Designing a minibinder against a fibrinogen-type coiled-coil domain

The surface our binder covers is one side of a long helical stretch in the fibrinogen alpha/beta/gamma chain coiled-coil domain from Penicillium roqueforti. Leucine, valine and isoleucine form a greasy stripe along it, edged with polar and charged side chains. Nothing here is measured in the lab: structures and outcomes alike are computed.

Target sequence: MRQALSPDPVVFNDSHQAWANSEGTTLLETLKTLSQAVKDLQKRADTQGQDIQDTNKSLKDTQKQPEDTQKTLEEAQNTLENTQIDLEEAQKGLIKYERTFDAHTIEYN

Starting binder, 78 residues: MSEIIKLLKNQKKNLEEDIEAIDANMKRAKEAAKKSSGSEKKQFKELYDALEKYKKKDEKNLKIVKKMLKKEEEKEKQ

The predicted pose of the binder on its target:
């Protein structure tokens, strides 16, 4: 009724679409691009967080390897020292046995 | 330069670039909220809050990377 009194139906053509696009679409386009940016930045923050956590773990594991190697070396050195002590004790026993055996052999020869 | 220092520097650079992008988008969201009303204003405020959340996450991770990088750079000086 009063809508039919609008003199420019053509105004609802490209110019009305352009007007809506220049104001309403600008906010709509901003909402669309912001929503996408938030999704992208959320994904990147999560991915980078996981990568950094993995790197931190790798650095801690790498630090543990030298510590384990040092402990293994210390254990090997202690074992070697104890083995040398045992060998010395066995050698003392063999020398004592040898002297007893030699004295016995000389007595009968 | 060691490969781990290169990795950490790259992680640091990526976080700094993301924080800059987040700040720019937080500004866009805040300005769009000023220009809007009702449901649209609420949506822009929700996007601002989401960005602030991920900025805090990136800032926490940046502190971690800086600490690791400092430690590795000190090892290189030995």
């Amino acid at each position: 009724m009063r809508q039919a009194l609008s003199p420019d139906p053509v105004v609802f053509n490209d110019s009305h679409q352009a007007w809506a696009n220049s104001e309403g679409t600008t906010l709509l386009e901003t909402l669309k691009t912001l929503s996408q940016a938030v999704k992208d930045l959320q994904k990147r923050a999560d991915t980078q967080g996981q990568d950094i956590q993995d790197t931190n773990k790798s650095l801690k594991d790498t630090q543990k390897q030298p510590e384990d190697t040092q402990k293994t070396l210390e254990e090997a050195q202690n074992t070697l020292e104890n083995t040398q002590i045992d060998l010395e004790e066995a050698q003392k026993g063999l020398i004592k046995y040898e002297r007893t055996f030699d004295a016995h052999t000389i007595e009968y020869n | 330069m060691s490969e781990i220092i290169k990795l950490l520097k790259n992680q640091k650079k990526n976080l700094e670039e993301d924080i800059e992008a987040i700040d720019a988008n937080m500004k866009r969201a805040k300005e769009a909220a000023k220009k809007s009303s009702g449901s649209e204003k609420k949506q822009f405020k929700e996007l601002y809050d989401a960005l602030e959340k991920y900025k805090k996450k990136d800032e926490k991770n940046l502190k971690i990377v800086k600490k690791m990088l400092k430690k590795e750079e000190e090892k290189e000086k030995q």

The binder lays two helices along the stripe, from target Leu27 to Leu59. Its first helix carries positions 4 to 32 of those discussed here, and its second carries 40 to 72. Each round makes a pair of swaps in the incumbent, the best design so far, and is judged against it.

We begin with Ala32→Glu and Ile64→Val, which appear to impair predicted binding. Binder Glu32 rests against target Thr30, which alanine only grazed, and Val64 keeps the contact with target Ile52. Nearby, though, binder Arg28 loses its hydrogen bond to target Thr33, and binder Ala29 leaves target Leu34. The larger side chain may disturb this end of the interface, but either swap could be responsible. The starting design stays.

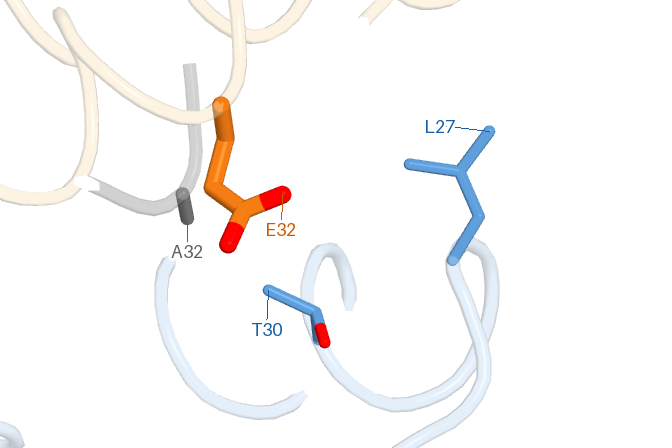
Ala32→Glu beside target Leu27 and Thr30, with the old side chain gray, the new one orange and target residues blue. Dashes in these pictures mark polar contacts in a single prediction; the text counts only contacts that most of the models share.

Consider Ile22→Val with Phe44→Gln, which sharply worsens predicted binding. In the incumbent, binder Ile22 lies on target Leu41, and Phe44 covers target Leu27, Thr30, Leu31 and Leu34. The variant has no reliable placement, so its contacts cannot be read. A polar amide seems a poor substitute for a ring among leucines, and the pair is dropped.

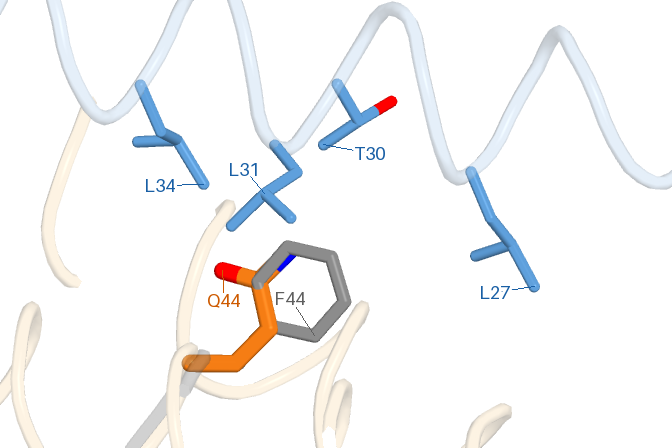
Phe44→Gln laid onto the earlier pose, with target Leu27, Thr30, Leu31 and Leu34.

Gln11→Asn with Arg28→Met greatly weakens modelled binding and is discarded. Binder Gln11 was hydrogen-bonded to target Thr55, while Arg28 bonded to target Thr33 and leaned on Leu34. Asparagine has less reach and methionine has no hydrogen-bond donor on its side chain, so both links may be lost, but there is no trustworthy complex to inspect.

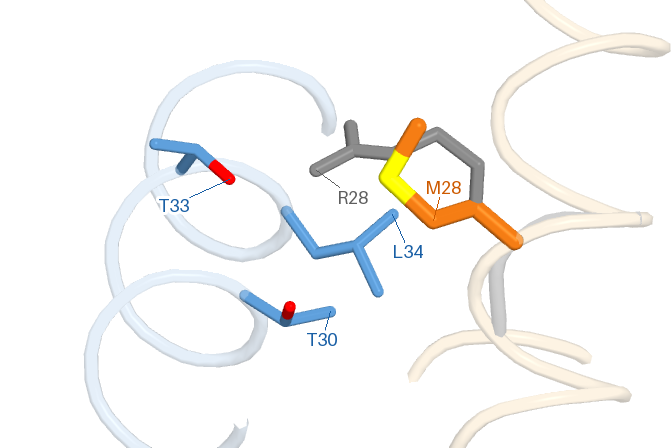
Arg28→Met laid onto the earlier pose, with target Thr30, Thr33 and Leu34.

Leu15→Ala with Ala21→Val appears to have no real effect on predicted binding. Binder Ala15 gives up leucine's packing against target Gln48 and Ile52, while Val21 settles onto target Leu41, which alanine only skimmed. Binder Gln11 also gains contact with target Ile52. Losses and gains may simply cancel, and the incumbent remains.

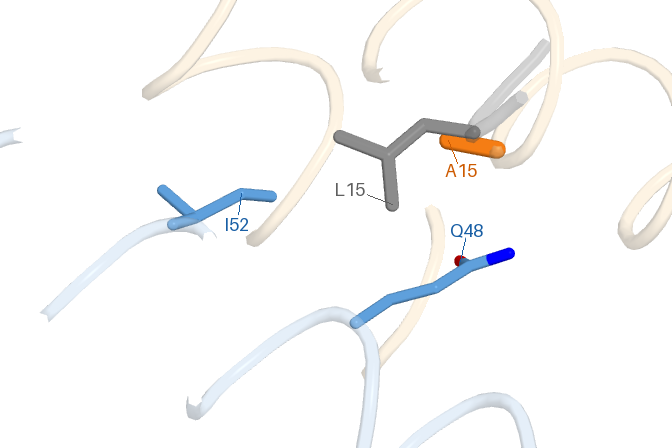
Leu15→Ala with target Gln48 and Ile52.

Take Gln11→Asp with Arg28→Gln, for which computed binding falls steeply. The model finds no convincing pose. Both new side chains can form hydrogen bonds, but each is shorter than the one it replaces and may fall short of its target partner, Thr55 or Thr33. Neither is kept.

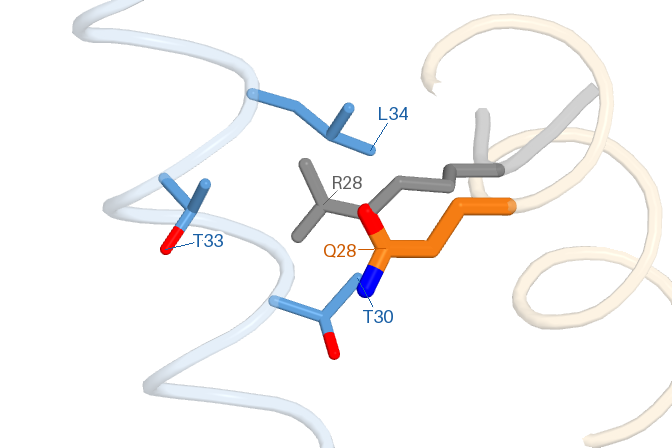
Arg28→Gln with target Thr30, Thr33 and Leu34.

Gln11→Asp with Arg28→His also weakens predicted binding severely, again without a dependable pose, and is set aside. Histidine lacks the long, flexible stem that lets arginine touch target Leu34 while reaching Thr33. Since positions 11 and 28 have changed together each time, we cannot say which matters more.

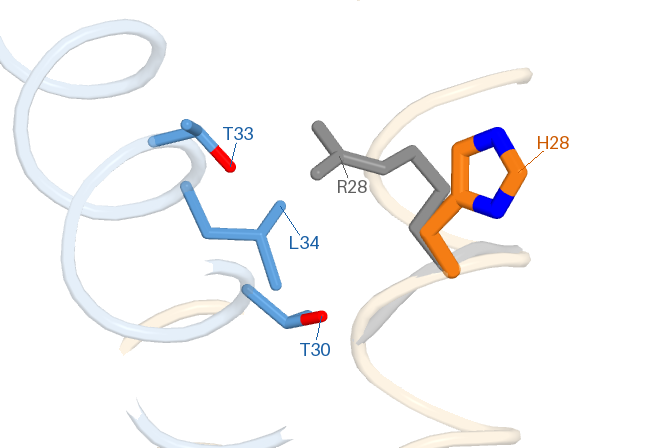
Arg28→His laid onto the earlier pose, with target Thr30, Thr33 and Leu34.

Leu15→Ser with Asn25→Met appears to impair modelled binding. Binder Ser15 makes no lasting contact. Met25 keeps asparagine's contact with target Leu34 and adds target Ala37, His16 and Trp19, the last two from outside the original site. Meanwhile binder Arg28 leaves target Thr33 and Leu34 for the backbone of Trp19. The new contacts seem not to repay the lost ones, and the incumbent holds.

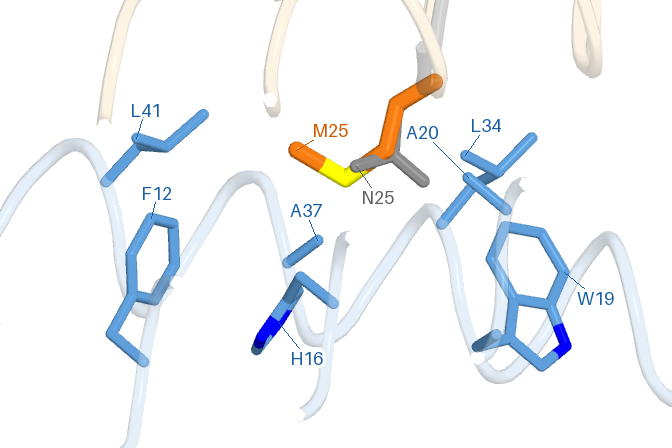
Asn25→Met with the old binder laid onto the new pose, near target His16, Trp19, Leu34 and Ala37.

Consider Phe44→Leu with Asp58→Ser, which makes predicted binding much worse. No reliable complex emerges, and the pair is rejected. Binder Asp58 only brushed target Ala45 and Gln48, so suspicion falls on the loss of Phe44. If so, being hydrophobic is not enough here, and the target's leucine patch needs the breadth of a ring.

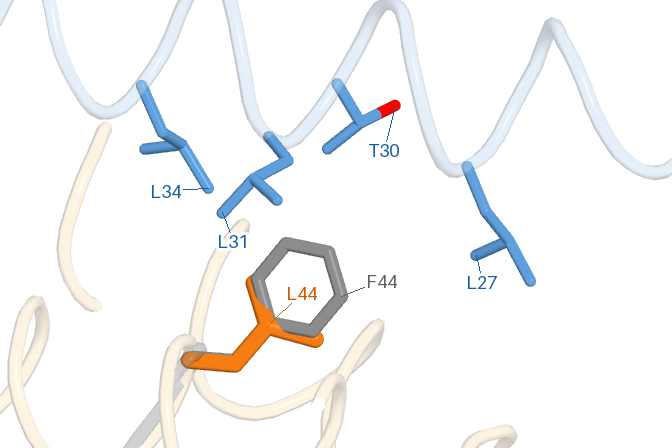
Phe44→Leu laid onto the earlier pose, with target Leu27, Thr30, Leu31 and Leu34.

Ile22→Ala with Leu47→Ile strengthens predicted binding. Binder Ala22 largely withdraws from target Leu41, and Ile47 keeps target Leu34 and Val38 while releasing Ser35. Binder Tyr54 now meets target Leu41, and binder Ala50 meets target Val38. Trimming and reshaping may let the second helix sit more snugly, though neither swap can be credited alone. Both go forward in the new incumbent.

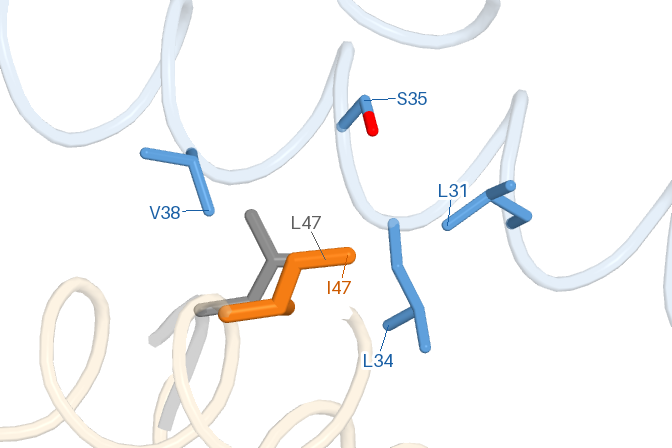
Leu47→Ile with target Leu31, Leu34, Ser35 and Val38.

Asn25→Ala with Ile47→Val appears to make little difference to computed binding. Binder Ala25 hardly reaches target Leu34, while Val47 holds Leu34 but loses target Val38. Binder Asp18 gains target Leu41, and binder Lys71 bonds to target Gln63. The bond from binder Arg28 to target Thr33 disappears, suggesting that it is not indispensable. The incumbent stays.

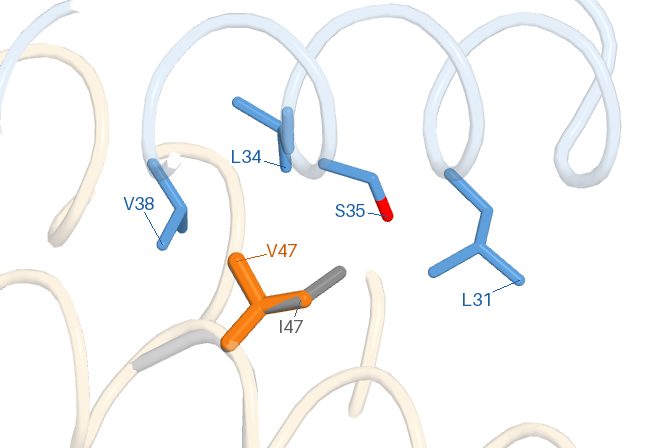
Ile47→Val with the old binder laid onto the new pose, near target Leu31, Leu34, Ser35 and Val38.

With Ala32→Gly and Asp58→Asn, predicted binding drops heavily and the pose becomes uncertain. Binder Ala32 only skirted target Leu27 and Thr30, and Asp58 rested on target Ala45, so these modest contacts hardly explain the fall. Glycine tends to destabilize helices and may loosen the binder itself. The pair is dropped.

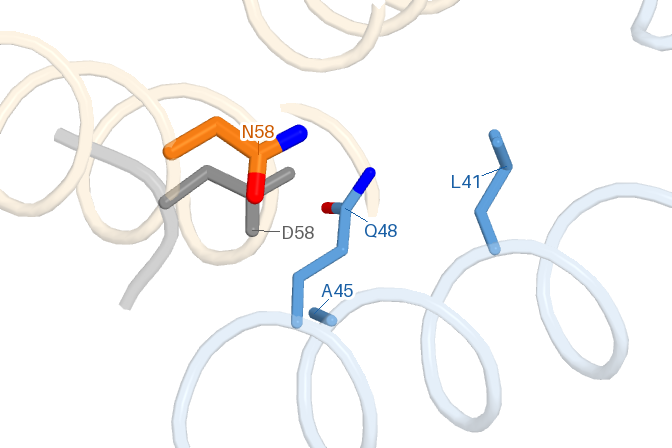
Asp58→Asn with target Leu41, Ala45 and Gln48.

Leu15→Lys with Glu72→Arg greatly weakens modelled binding and is not kept. Binder Lys15 retains packing on target Gln48, adds a hydrogen bond to it and reaches target Ile52. But binder Asp18 loses its own bond to Gln48, and Arg72 scarcely meets target Leu59, where glutamate had packed. A charge beside the greasy stripe may be costly, although the contacts do not explain so large a loss.

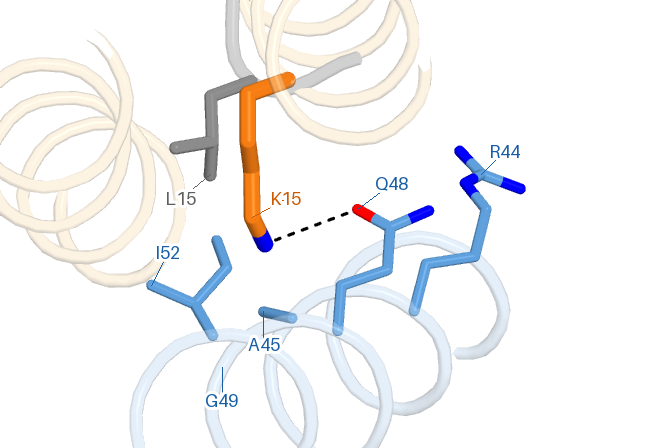
Leu15→Lys with target Arg44, Ala45, Gln48, Gly49 and Ile52.

Gln11→Phe with Asn25→Ile appears to impair predicted binding badly. Binder Phe11 lies against target Asp51 and Ile52 but cannot make glutamine's hydrogen bond to Thr55. Ile25 stays on target Leu34. The whole pose shifts, and binder Arg28 loses its bond to target Thr33. The missing polar anchor at 11 or the branched side chain at 25 could be the cause. The incumbent stands.

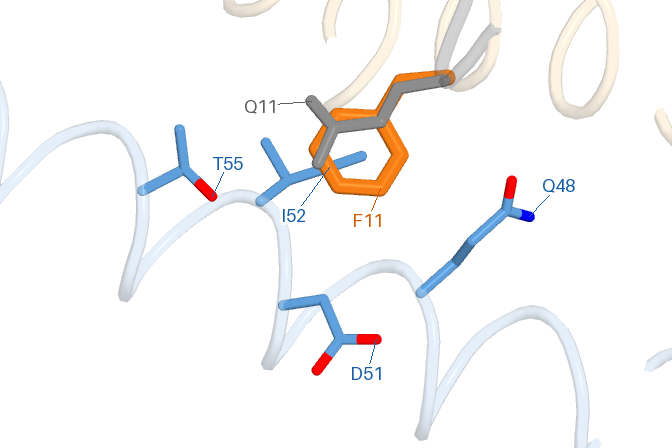
Gln11→Phe with the old binder laid onto the new pose, near target Gln48, Asp51, Ile52 and Thr55.

Consider Gln11→Tyr with Tyr54→Ile, which improves predicted binding. Binder Tyr11 packs against target Asp51, Ile52 and Thr55 while preserving the hydrogen bond to Thr55, something phenylalanine could not offer. Ile54 gives up a hydrogen bond to target Gln42 but still packs on Gln42 and Leu41, and adds Val38. Binder Asp18 and Ala21 close in on target Leu41 too. Either swap could plausibly help, and together they give the new incumbent.

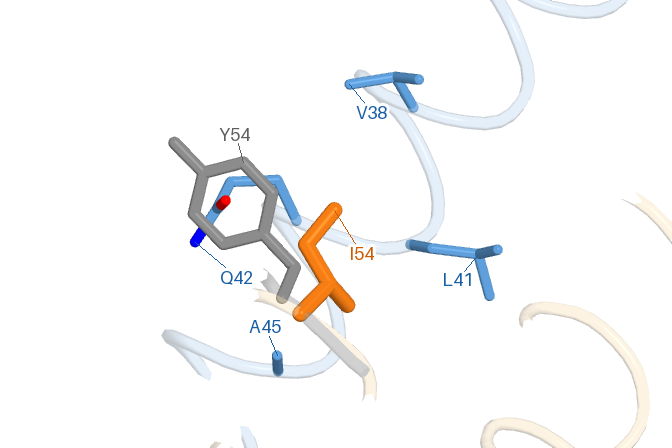
Tyr54→Ile with target Val38, Leu41, Gln42 and Ala45.

Asn14→Leu with Leu15→Ile leaves modelled binding essentially unchanged. Before and after, binder position 14 only grazes target Arg44 and Gln48, and position 15 only grazes target Gln48 and Ile52. Hydrophobic side chains probably gain little so far from a partner, and the incumbent is retained.

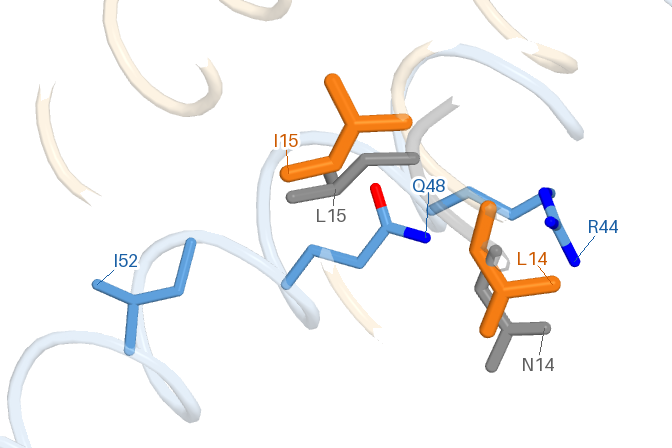
Asn14→Leu and Leu15→Ile with target Arg44, Gln48 and Ile52.

Ala21→Leu with Ile64→Asp appears to have little effect on predicted binding. Binder Leu21 packs on target Leu41, as alanine already did. Asp64 has no lasting contact, but isoleucine was by now only brushing target Ile52 and Asn56. That may be why so drastic a change in chemistry is tolerated. Neither swap is adopted.

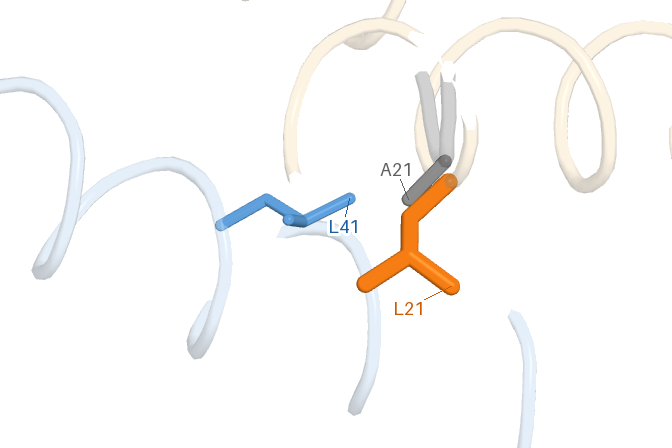
Ala21→Leu with target Leu41.

Take Ile47→Leu with Asp58→Asn, which leaves computed binding about where it was, and the incumbent in place. Binder Leu47 keeps target Leu34 and regains Val38, while Asn58, like the aspartate it replaces, only skims target Ala45. Although the background has changed, this hints that Gly32 caused the earlier collapse with Asn58, and that Ala22 mattered more than Ile47 when those two came in together.

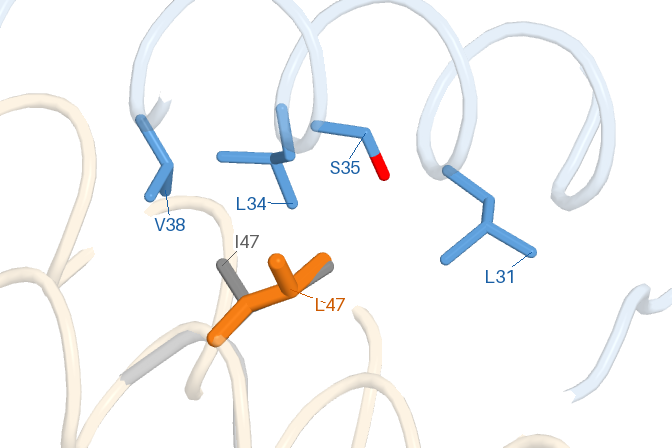
Ile47→Leu with the old binder laid onto the new pose, near target Leu31, Leu34, Ser35 and Val38.

Glu40→Tyr with Phe44→Asn weakens predicted binding drastically, leaving no credible pose, and is rejected. Binder Glu40 was only at the fringe of target Leu27, whereas Phe44 covered target Thr30, Leu31 and Leu34. The likeliest reading is again the loss of that ring, which an aromatic one turn away does not make good.

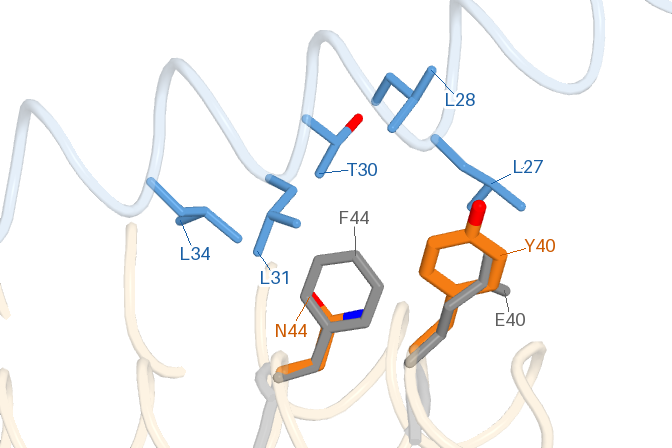
Glu40→Tyr and Phe44→Asn laid onto the earlier pose, with target Leu27, Leu28, Thr30, Leu31 and Leu34.

The best design overall carries Gln11→Tyr, Ile22→Ala, Leu47→Ile and Tyr54→Ile. Its predicted binding is far better than the starting design's, and its interface is modelled with confidence.

Final binder: MSEIIKLLKNYKKNLEEDIEAADANMKRAKEAAKKSSGSEKKQFKEIYDALEKIKKKDEKNLKIVKKMLKKEEEKEKQ

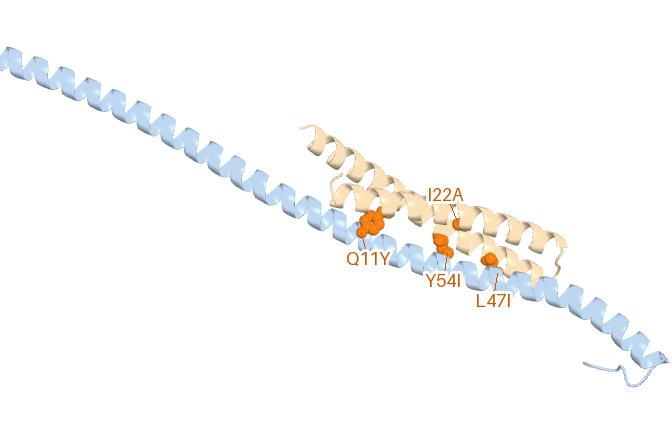
The whole final complex, with the target pale blue, the binder pale orange and side chains that differ from the start as orange spheres.

What the predictions favor against this target is close hydrophobic cover of the stripe, with polar links at its edges. Phenylalanine at binder 44 covers target Leu31 and Leu34, and every variant replacing it fares far worse, though always alongside another swap. Aliphatic side chains at binder 47, 51 and 54 continue the cover over target Leu34, Val38 and Leu41, with leucine, isoleucine or valine acceptable at 47 and a small residue favored at 22. At binder 11, the preferred side chain is long enough to reach target Thr55 and able to hydrogen-bond to it, with tyrosine adding packing on target Ile52.

The best design also retains salt bridges from binder Asp18 to target Arg44 and from binder Lys57 to target Asp46, and packs binder Ile4, Val65, Met68 and Glu72 along the target from Ile52 to Leu59. None of these is tested alone. Binder positions 14, 21 and 64 look permissive in that design. The predictions argue against replacing Phe44 or Arg28, against short polar residues or phenylalanine at 11, against serine or lysine at 15, and against glycine or glutamate at 32, with the caution that each of these verdicts rests on paired swaps.